The starting design was a nanobody (VHH) that sat against a YARHG domain-containing protein from Bacillota, using all three CDR loops and part of its framework. All structures and binding effects described here come from prediction rather than measurement.

Target sequence: MTIEYVLPNSSNEEISESDLENLSEWEVRIARNEIMARHGRKFNDESLQEYFDNCSWYSGTVDPEEFDKDYENNLNELEKKNIVTIKNYEKEKGYN

Starting nanobody: EVQLVESGGGLVQAGGSLRLSCVASGITLSTPFTAWYRQPPGNERDWVATIFKELGFYADSVKGRFTVSRDNAKNTLYLQMNSLEPEDTATYYCWDSSNKIWGQGTLVTVSS

Predicted starting complex, target first:
């Protein structure tokens, strides 16, 4: 099994706070962004881009502005829900 | 038994340097989910640095001053801390999220 996903099931299972509690601040940030990275989103943040460029599953094909213009159609409903869950967790922990 | 053991802490003057080590047993540190945290006196643990493959990722407060690295042959994670400041005073821990374990911590005290 490749250990290059922080939350391997975040596109097909609902994520809970317990899935996040043992992750570092960086890992939580990666967990949120890897949902979009699975769909080929590139990132303006150099550290995020460098991280995903080193993941064997990642292929950056979509500029972030183009992805974000069509956000609602680029992600399924569960993915969007999970992104919100992780964002709320980041806010509660003071990460962002 | 899975174990993480930190060492290398001590008392150092501001502007000085220290290198911390975290030796793992019972697991291999080749995973992307090993990190350094620190807990200043009377405060919560704060994330410091994470290593992923050969890449280091850092909290803003330490970027440019701290470098994370590893030695696979020794199953050891390092934190090189340069240009130390009094606010870097904390107990430093390594954390492995895959096995959900903390090390015991090593105290770093930076005097002015």

Numbering runs sequentially along each chain, not by an antibody scheme. In CDR2, Phe52, Leu55 and Phe57 lay against the target's Trp26, its helical stretch from Ser47 to Asn54, and Cys55. Thr50 also touched Trp26, while Lys53 made a salt bridge to target Glu4. Framework residues Tyr37 and Trp47 met the target around Ser24. In CDR1, Pro32 rested on target Ile3, and Phe33 on Val6 and Glu27. In CDR3, Trp95 and Lys100 met target Asn22, and Ser97 hydrogen-bonded to Glu27. This design was the first baseline, the best design so far against which each variant was compared.

Changing proline 32 to aspartate in CDR1 was predicted to be damaging. The proline had rested on target Ile3, and the variant could not be placed reliably. A carboxylate is a poor partner for isoleucine and may also have been repelled by target Glu4.

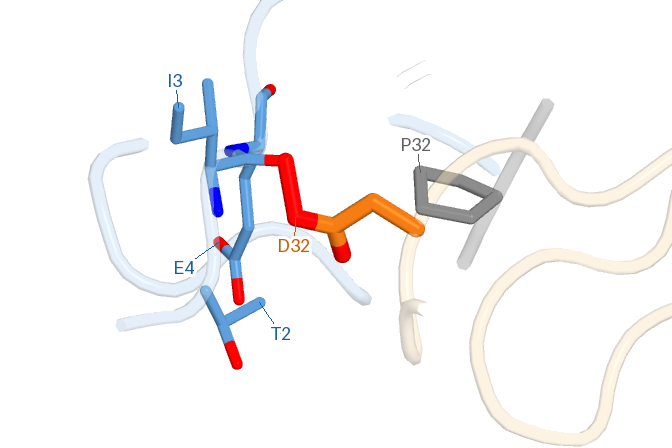
Proline 32 to aspartate near target Thr2, Ile3 and Glu4, with the old side chain gray, the new one orange and target residues blue. Here and below, any dashes link polar atoms that lie close in one sampled model; the text counts only contacts that most of the models share.

Phenylalanine 52 to aspartate, in CDR2, gave a much poorer predicted binder. The ring had covered target Tyr51, Asn54 and Cys55, and without it no dependable pose emerged. A short, charged side chain presumably could not replace that broad nonpolar face.

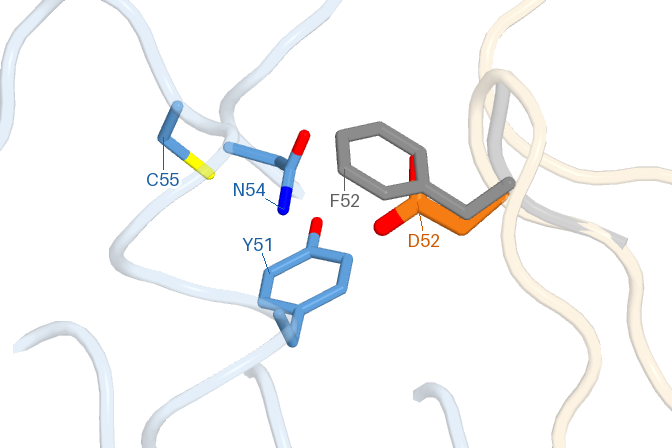
Phenylalanine 52 to aspartate, laid onto the baseline pose beside target Tyr51, Asn54 and Cys55.

Together, leucine 55 to valine and phenylalanine 57 to tyrosine were predicted to diminish binding sharply. Leu55 had touched target Glu50 and Asn54, and Phe57 had lain against Trp26, Ser47 and Tyr51. Valine shortens the reach and tyrosine adds a hydroxyl, but the placement became uncertain, and this variant could not separate their effects.

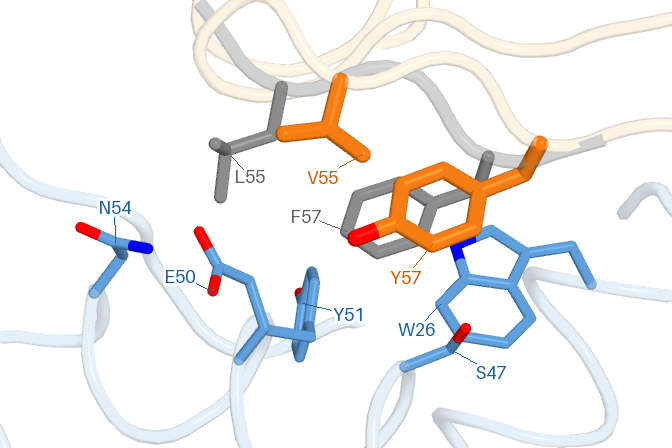
Leucine 55 to valine and phenylalanine 57 to tyrosine, with target Trp26, Ser47, Glu50, Tyr51 and Asn54.

Threonine 50 to serine with phenylalanine 57 to tryptophan was predicted to be tolerated, though not an improvement, so the baseline stood. Serine still touched target Trp26. Tryptophan kept the phenylalanine's partners and added a hydrogen bond to the backbone of target Ser47. There seemed to be room for a larger ring, at least alongside the smaller serine.

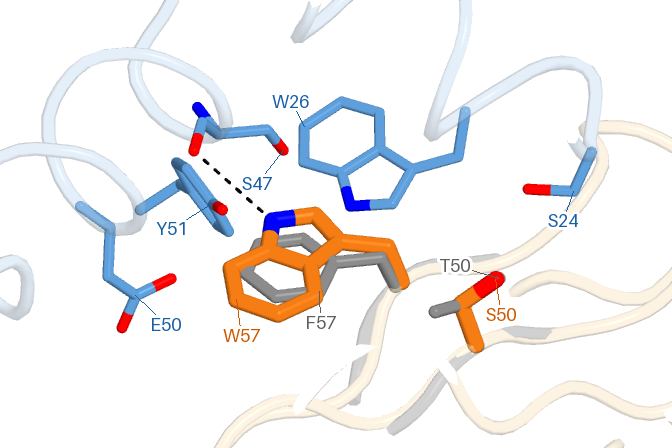
Threonine 50 to serine and phenylalanine 57 to tryptophan, with target Ser24, Trp26, Ser47 and Tyr51.

In CDR1, threonine 31 to valine was predicted to be harmless, without improving on the baseline. Threonine had only grazed target Ile3, and valine found no consistent partner. Elsewhere, Phe33 and Ser97 let go of target Glu27, and Lys100 left Asn22. The contacts did not explain why those losses cost so little.

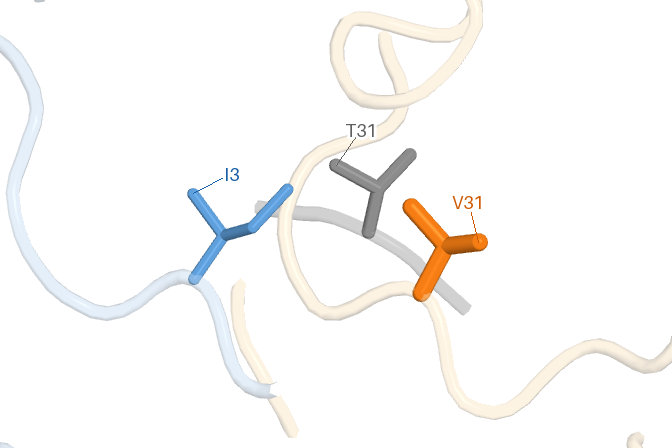
Threonine 31 to valine beside target Ile3.

Changing phenylalanine 52 to arginine was predicted to be very harmful, and left the binding arrangement unresolved. Although the target is acidic, a positive charge fared badly here, just as a negative one had. The likely reason was again the loss of the ring over target Tyr51, Asn54 and Cys55.

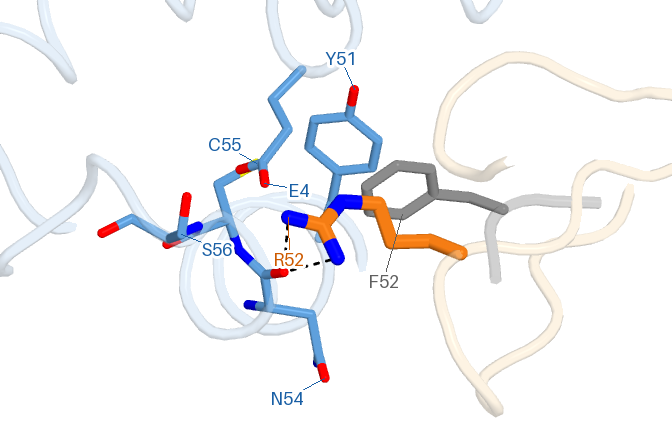
Phenylalanine 52 to arginine among target Glu4, Tyr51, Asn54 and Cys55.

Phenylalanine 52 to tryptophan, combined with phenylalanine 57 to glutamate, made a far poorer predicted binder. No trustworthy pose was found. The larger ring may have crowded its site, or the carboxylate may have been ill suited to target Trp26 and Tyr51, with Glu50 nearby. Either or both could have been responsible.

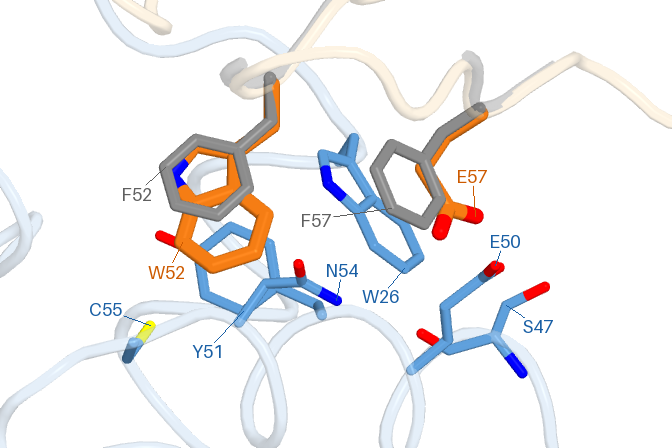
Phenylalanine 52 to tryptophan and phenylalanine 57 to glutamate, laid onto the baseline pose near target Trp26, Glu50, Tyr51 and Cys55.

On its own, phenylalanine 57 to tyrosine was predicted to be severely damaging. The added hydroxyl was enough to make the placement unreliable, so the earlier pairing with valine 55 said little about the valine. Since tryptophan had been accommodated, bulk seemed a less likely cause than a polar group at the tip of the ring, close to target Trp26, Ser47 and Tyr51.

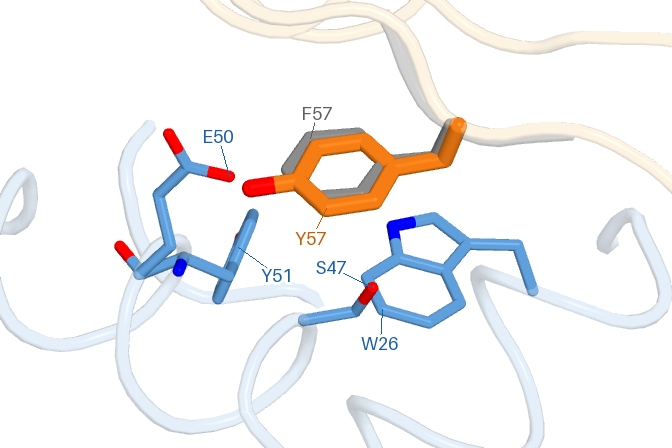
Phenylalanine 57 to tyrosine, laid onto the baseline pose by target Trp26, Ser47, Glu50 and Tyr51.

Proline 32 to arginine plus phenylalanine 52 to tyrosine was predicted to diminish binding greatly. One change put a long, charged chain by target Ile3, and the other added a hydroxyl to the ring over Tyr51, Asn54 and Cys55. The variant had no convincing pose, and neither change was isolated.

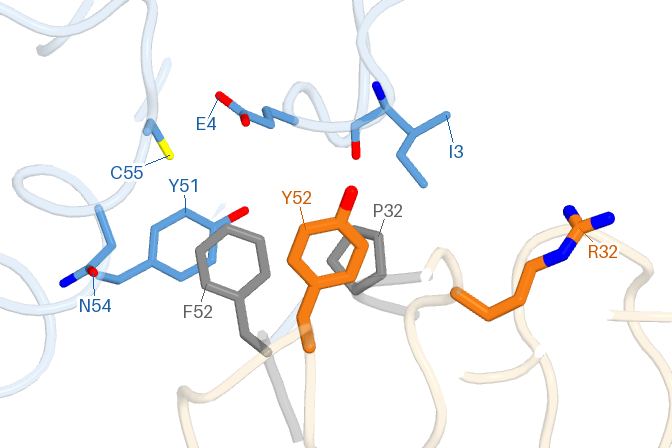
Proline 32 to arginine and phenylalanine 52 to tyrosine, laid onto the baseline pose near target Ile3, Tyr51, Asn54 and Cys55.

Phenylalanine 33 to tryptophan, in CDR1, left predicted binding about the same and was not kept. The larger ring stayed on target Val6 but exchanged Glu27 for Glu4 and Tyr5. Meanwhile, the binder's Trp95 and Lys100 lost touch with target Asn22, so a gain on one side may have been offset on the other.

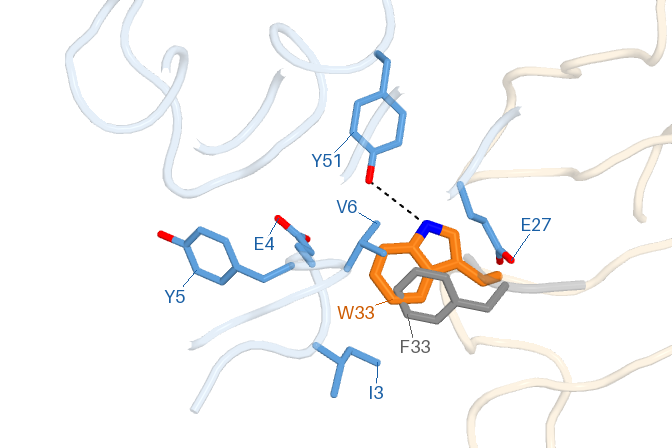
Phenylalanine 33 to tryptophan with target Glu4, Tyr5, Val6 and Glu27.

Proline 32 to arginine with threonine 50 to aspartate was predicted to boost binding greatly, and both changes entered the baseline. Arginine only brushed target Ile3. Aspartate kept the contact with target Trp26 and added a hydrogen bond to Ser24, while Phe52 gained contact with target Glu4. The new bond may have outweighed the aspartate's closeness to the like-charged target Glu27, and arginine may have suited the acidic surface, but credit belonged to the pair. Arginine's presence here also suggested that tyrosine 52 had been the trouble in their earlier combination.

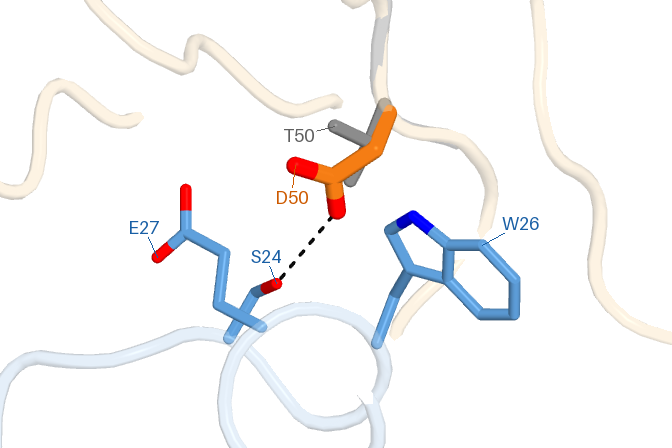
Threonine 50 to aspartate beside target Ser24, Trp26 and Glu27.

In CDR3, tryptophan 95 to histidine produced a much better predicted binder, which became the baseline. Histidine still lay against target Asn22 but lacked the tryptophan's hydrogen bond to its backbone, and Asp50 now touched target Glu27. These contacts did not readily explain so large a gain. Perhaps the smaller ring let the surfaces settle together more comfortably.

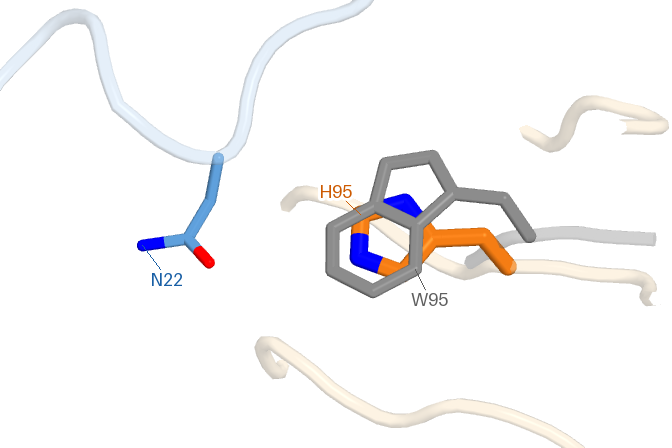
Tryptophan 95 to histidine next to target Asn22.

Aspartate 50 to histidine with phenylalanine 57 to leucine was predicted to be highly damaging. The nanobody adopted a different pose. Histidine left target Ser24, Trp26 and Glu27 to touch Glu4 and hydrogen-bond to Tyr51, while leucine lay on Glu27 and Tyr51. Neither position now touched Trp26, suggesting that one or both of the replaced side chains had helped set the orientation.

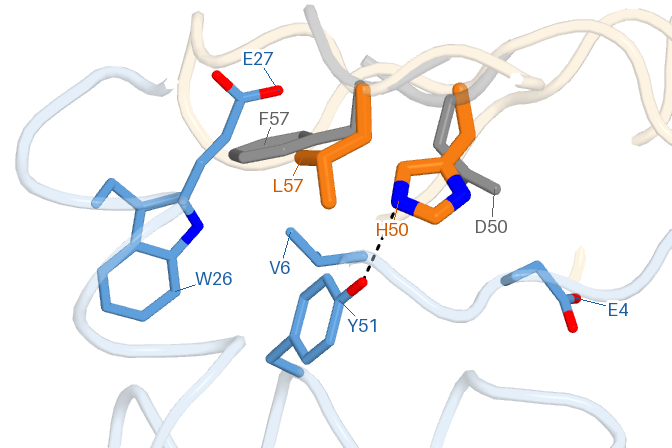
Aspartate 50 to histidine and phenylalanine 57 to leucine, with the baseline binder laid onto the new pose near target Glu4, Trp26, Glu27 and Tyr51.

Made on the current baseline, phenylalanine 57 to tyrosine was predicted to be harmful. This time a pose held, with the ring still on target Trp26 and Tyr51 but no longer on Ser47. Lys53 also lost its packing against target Glu4. The hydroxyl gained no hydrogen bond to the target and may have nudged CDR2 out of place.

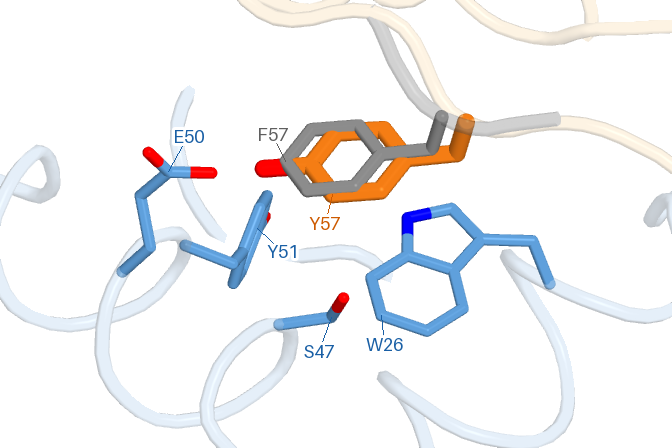
Phenylalanine 57 to tyrosine among target Trp26, Ser47, Glu50 and Tyr51.

Lysine 100 to asparagine, in CDR3, was predicted to be advantageous and was carried into the baseline. Lysine had simply rested against target Asn22, whereas asparagine also hydrogen-bonded to it. Lys53 gained contact with target Thr2 as well. A short amide, able to donate and accept hydrogen bonds, plausibly matched Asn22 better than a long, flexible chain.

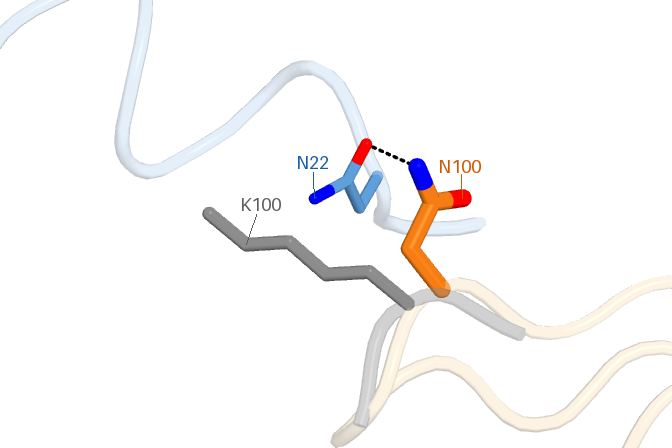
Lysine 100 to asparagine beside target Asn22.

Threonine 31 to valine, applied to this baseline, gave a poorer predicted binder. Threonine had by now come to rest on target Met1. Valine touched Ile3 instead, and Lys53 lost its packing on target Glu4. A change that had been neutral when the position hardly reached the target seemed to matter once it had a partner.

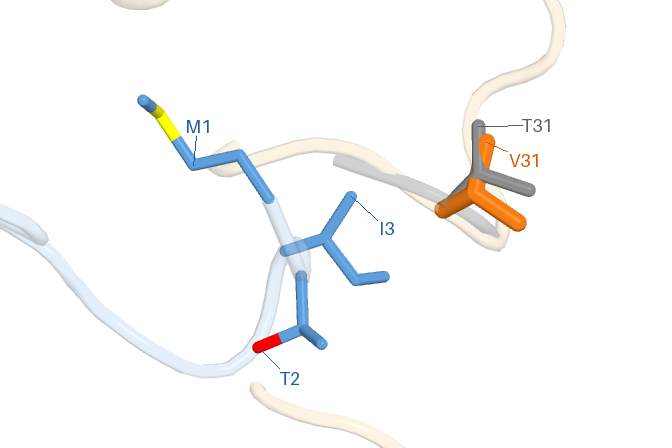
Threonine 31 to valine near target Met1, Thr2 and Ile3.

Phenylalanine 57 to tyrosine together with serine 97 to threonine was predicted to diminish binding. Tyrosine again lost target Ser47. Threonine kept the hydrogen bond to target Glu27 and added packing on Leu23 and Glu27, but Thr31, Phe52 and Lys53 lost touch with target Met1, Asn54 and Thr2, respectively. Tyrosine's history made it the likelier cause, and the threonine's own effect remained unknown.

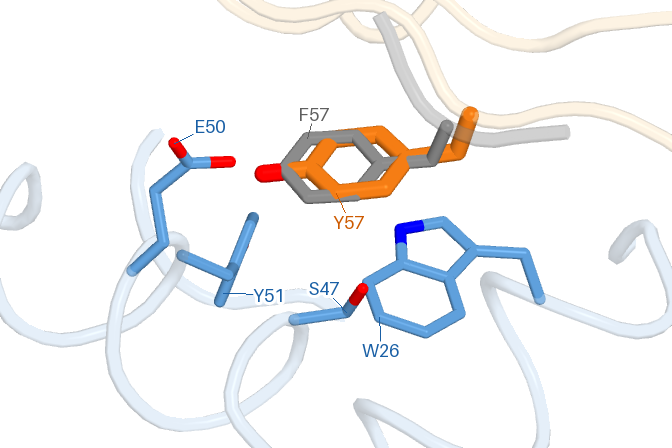
Phenylalanine 57 to tyrosine with target Trp26, Ser47, Glu50 and Tyr51.

The best design overall carried proline 32 to arginine, threonine 50 to aspartate, tryptophan 95 to histidine and lysine 100 to asparagine. It was a far better predicted binder than the start, with a confidently modelled interface.

Final nanobody: EVQLVESGGGLVQAGGSLRLSCVASGITLSTRFTAWYRQPPGNERDWVADIFKELGFYADSVKGRFTVSRDNAKNTLYLQMNSLEPEDTATYYCHDSSNNIWGQGTLVTVSS

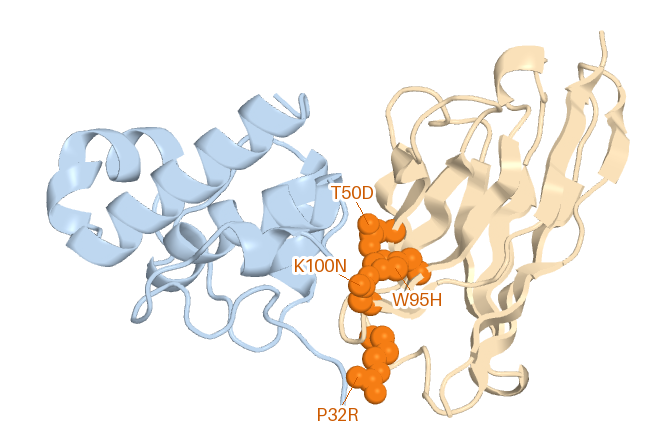
The whole final complex, with the target pale blue, the binder pale orange and side chains that differ from the start as orange spheres.

For this target, the predictions favored a CDR2 core of Phe52 over target Tyr51, Asn54 and Cys55, and Phe57 against Trp26, Ser47 and Tyr51, with tryptophan a possible alternative at 57. The binder's Phe33, Tyr37, Trp47 and Leu55 supplied further packing, and Lys53 kept its salt bridge to target Glu4. Around that core, the predictions favored compact polar side chains: Asp50 toward target Ser24, introduced together with Arg32; histidine rather than tryptophan at 95; Asn100 toward target Asn22; Ser97 toward Glu27; and Thr31 by Met1. They argued against either charge at 52, tyrosine at 57 and aspartate at 32, and for caution in replacing Asp50 and Phe57 together.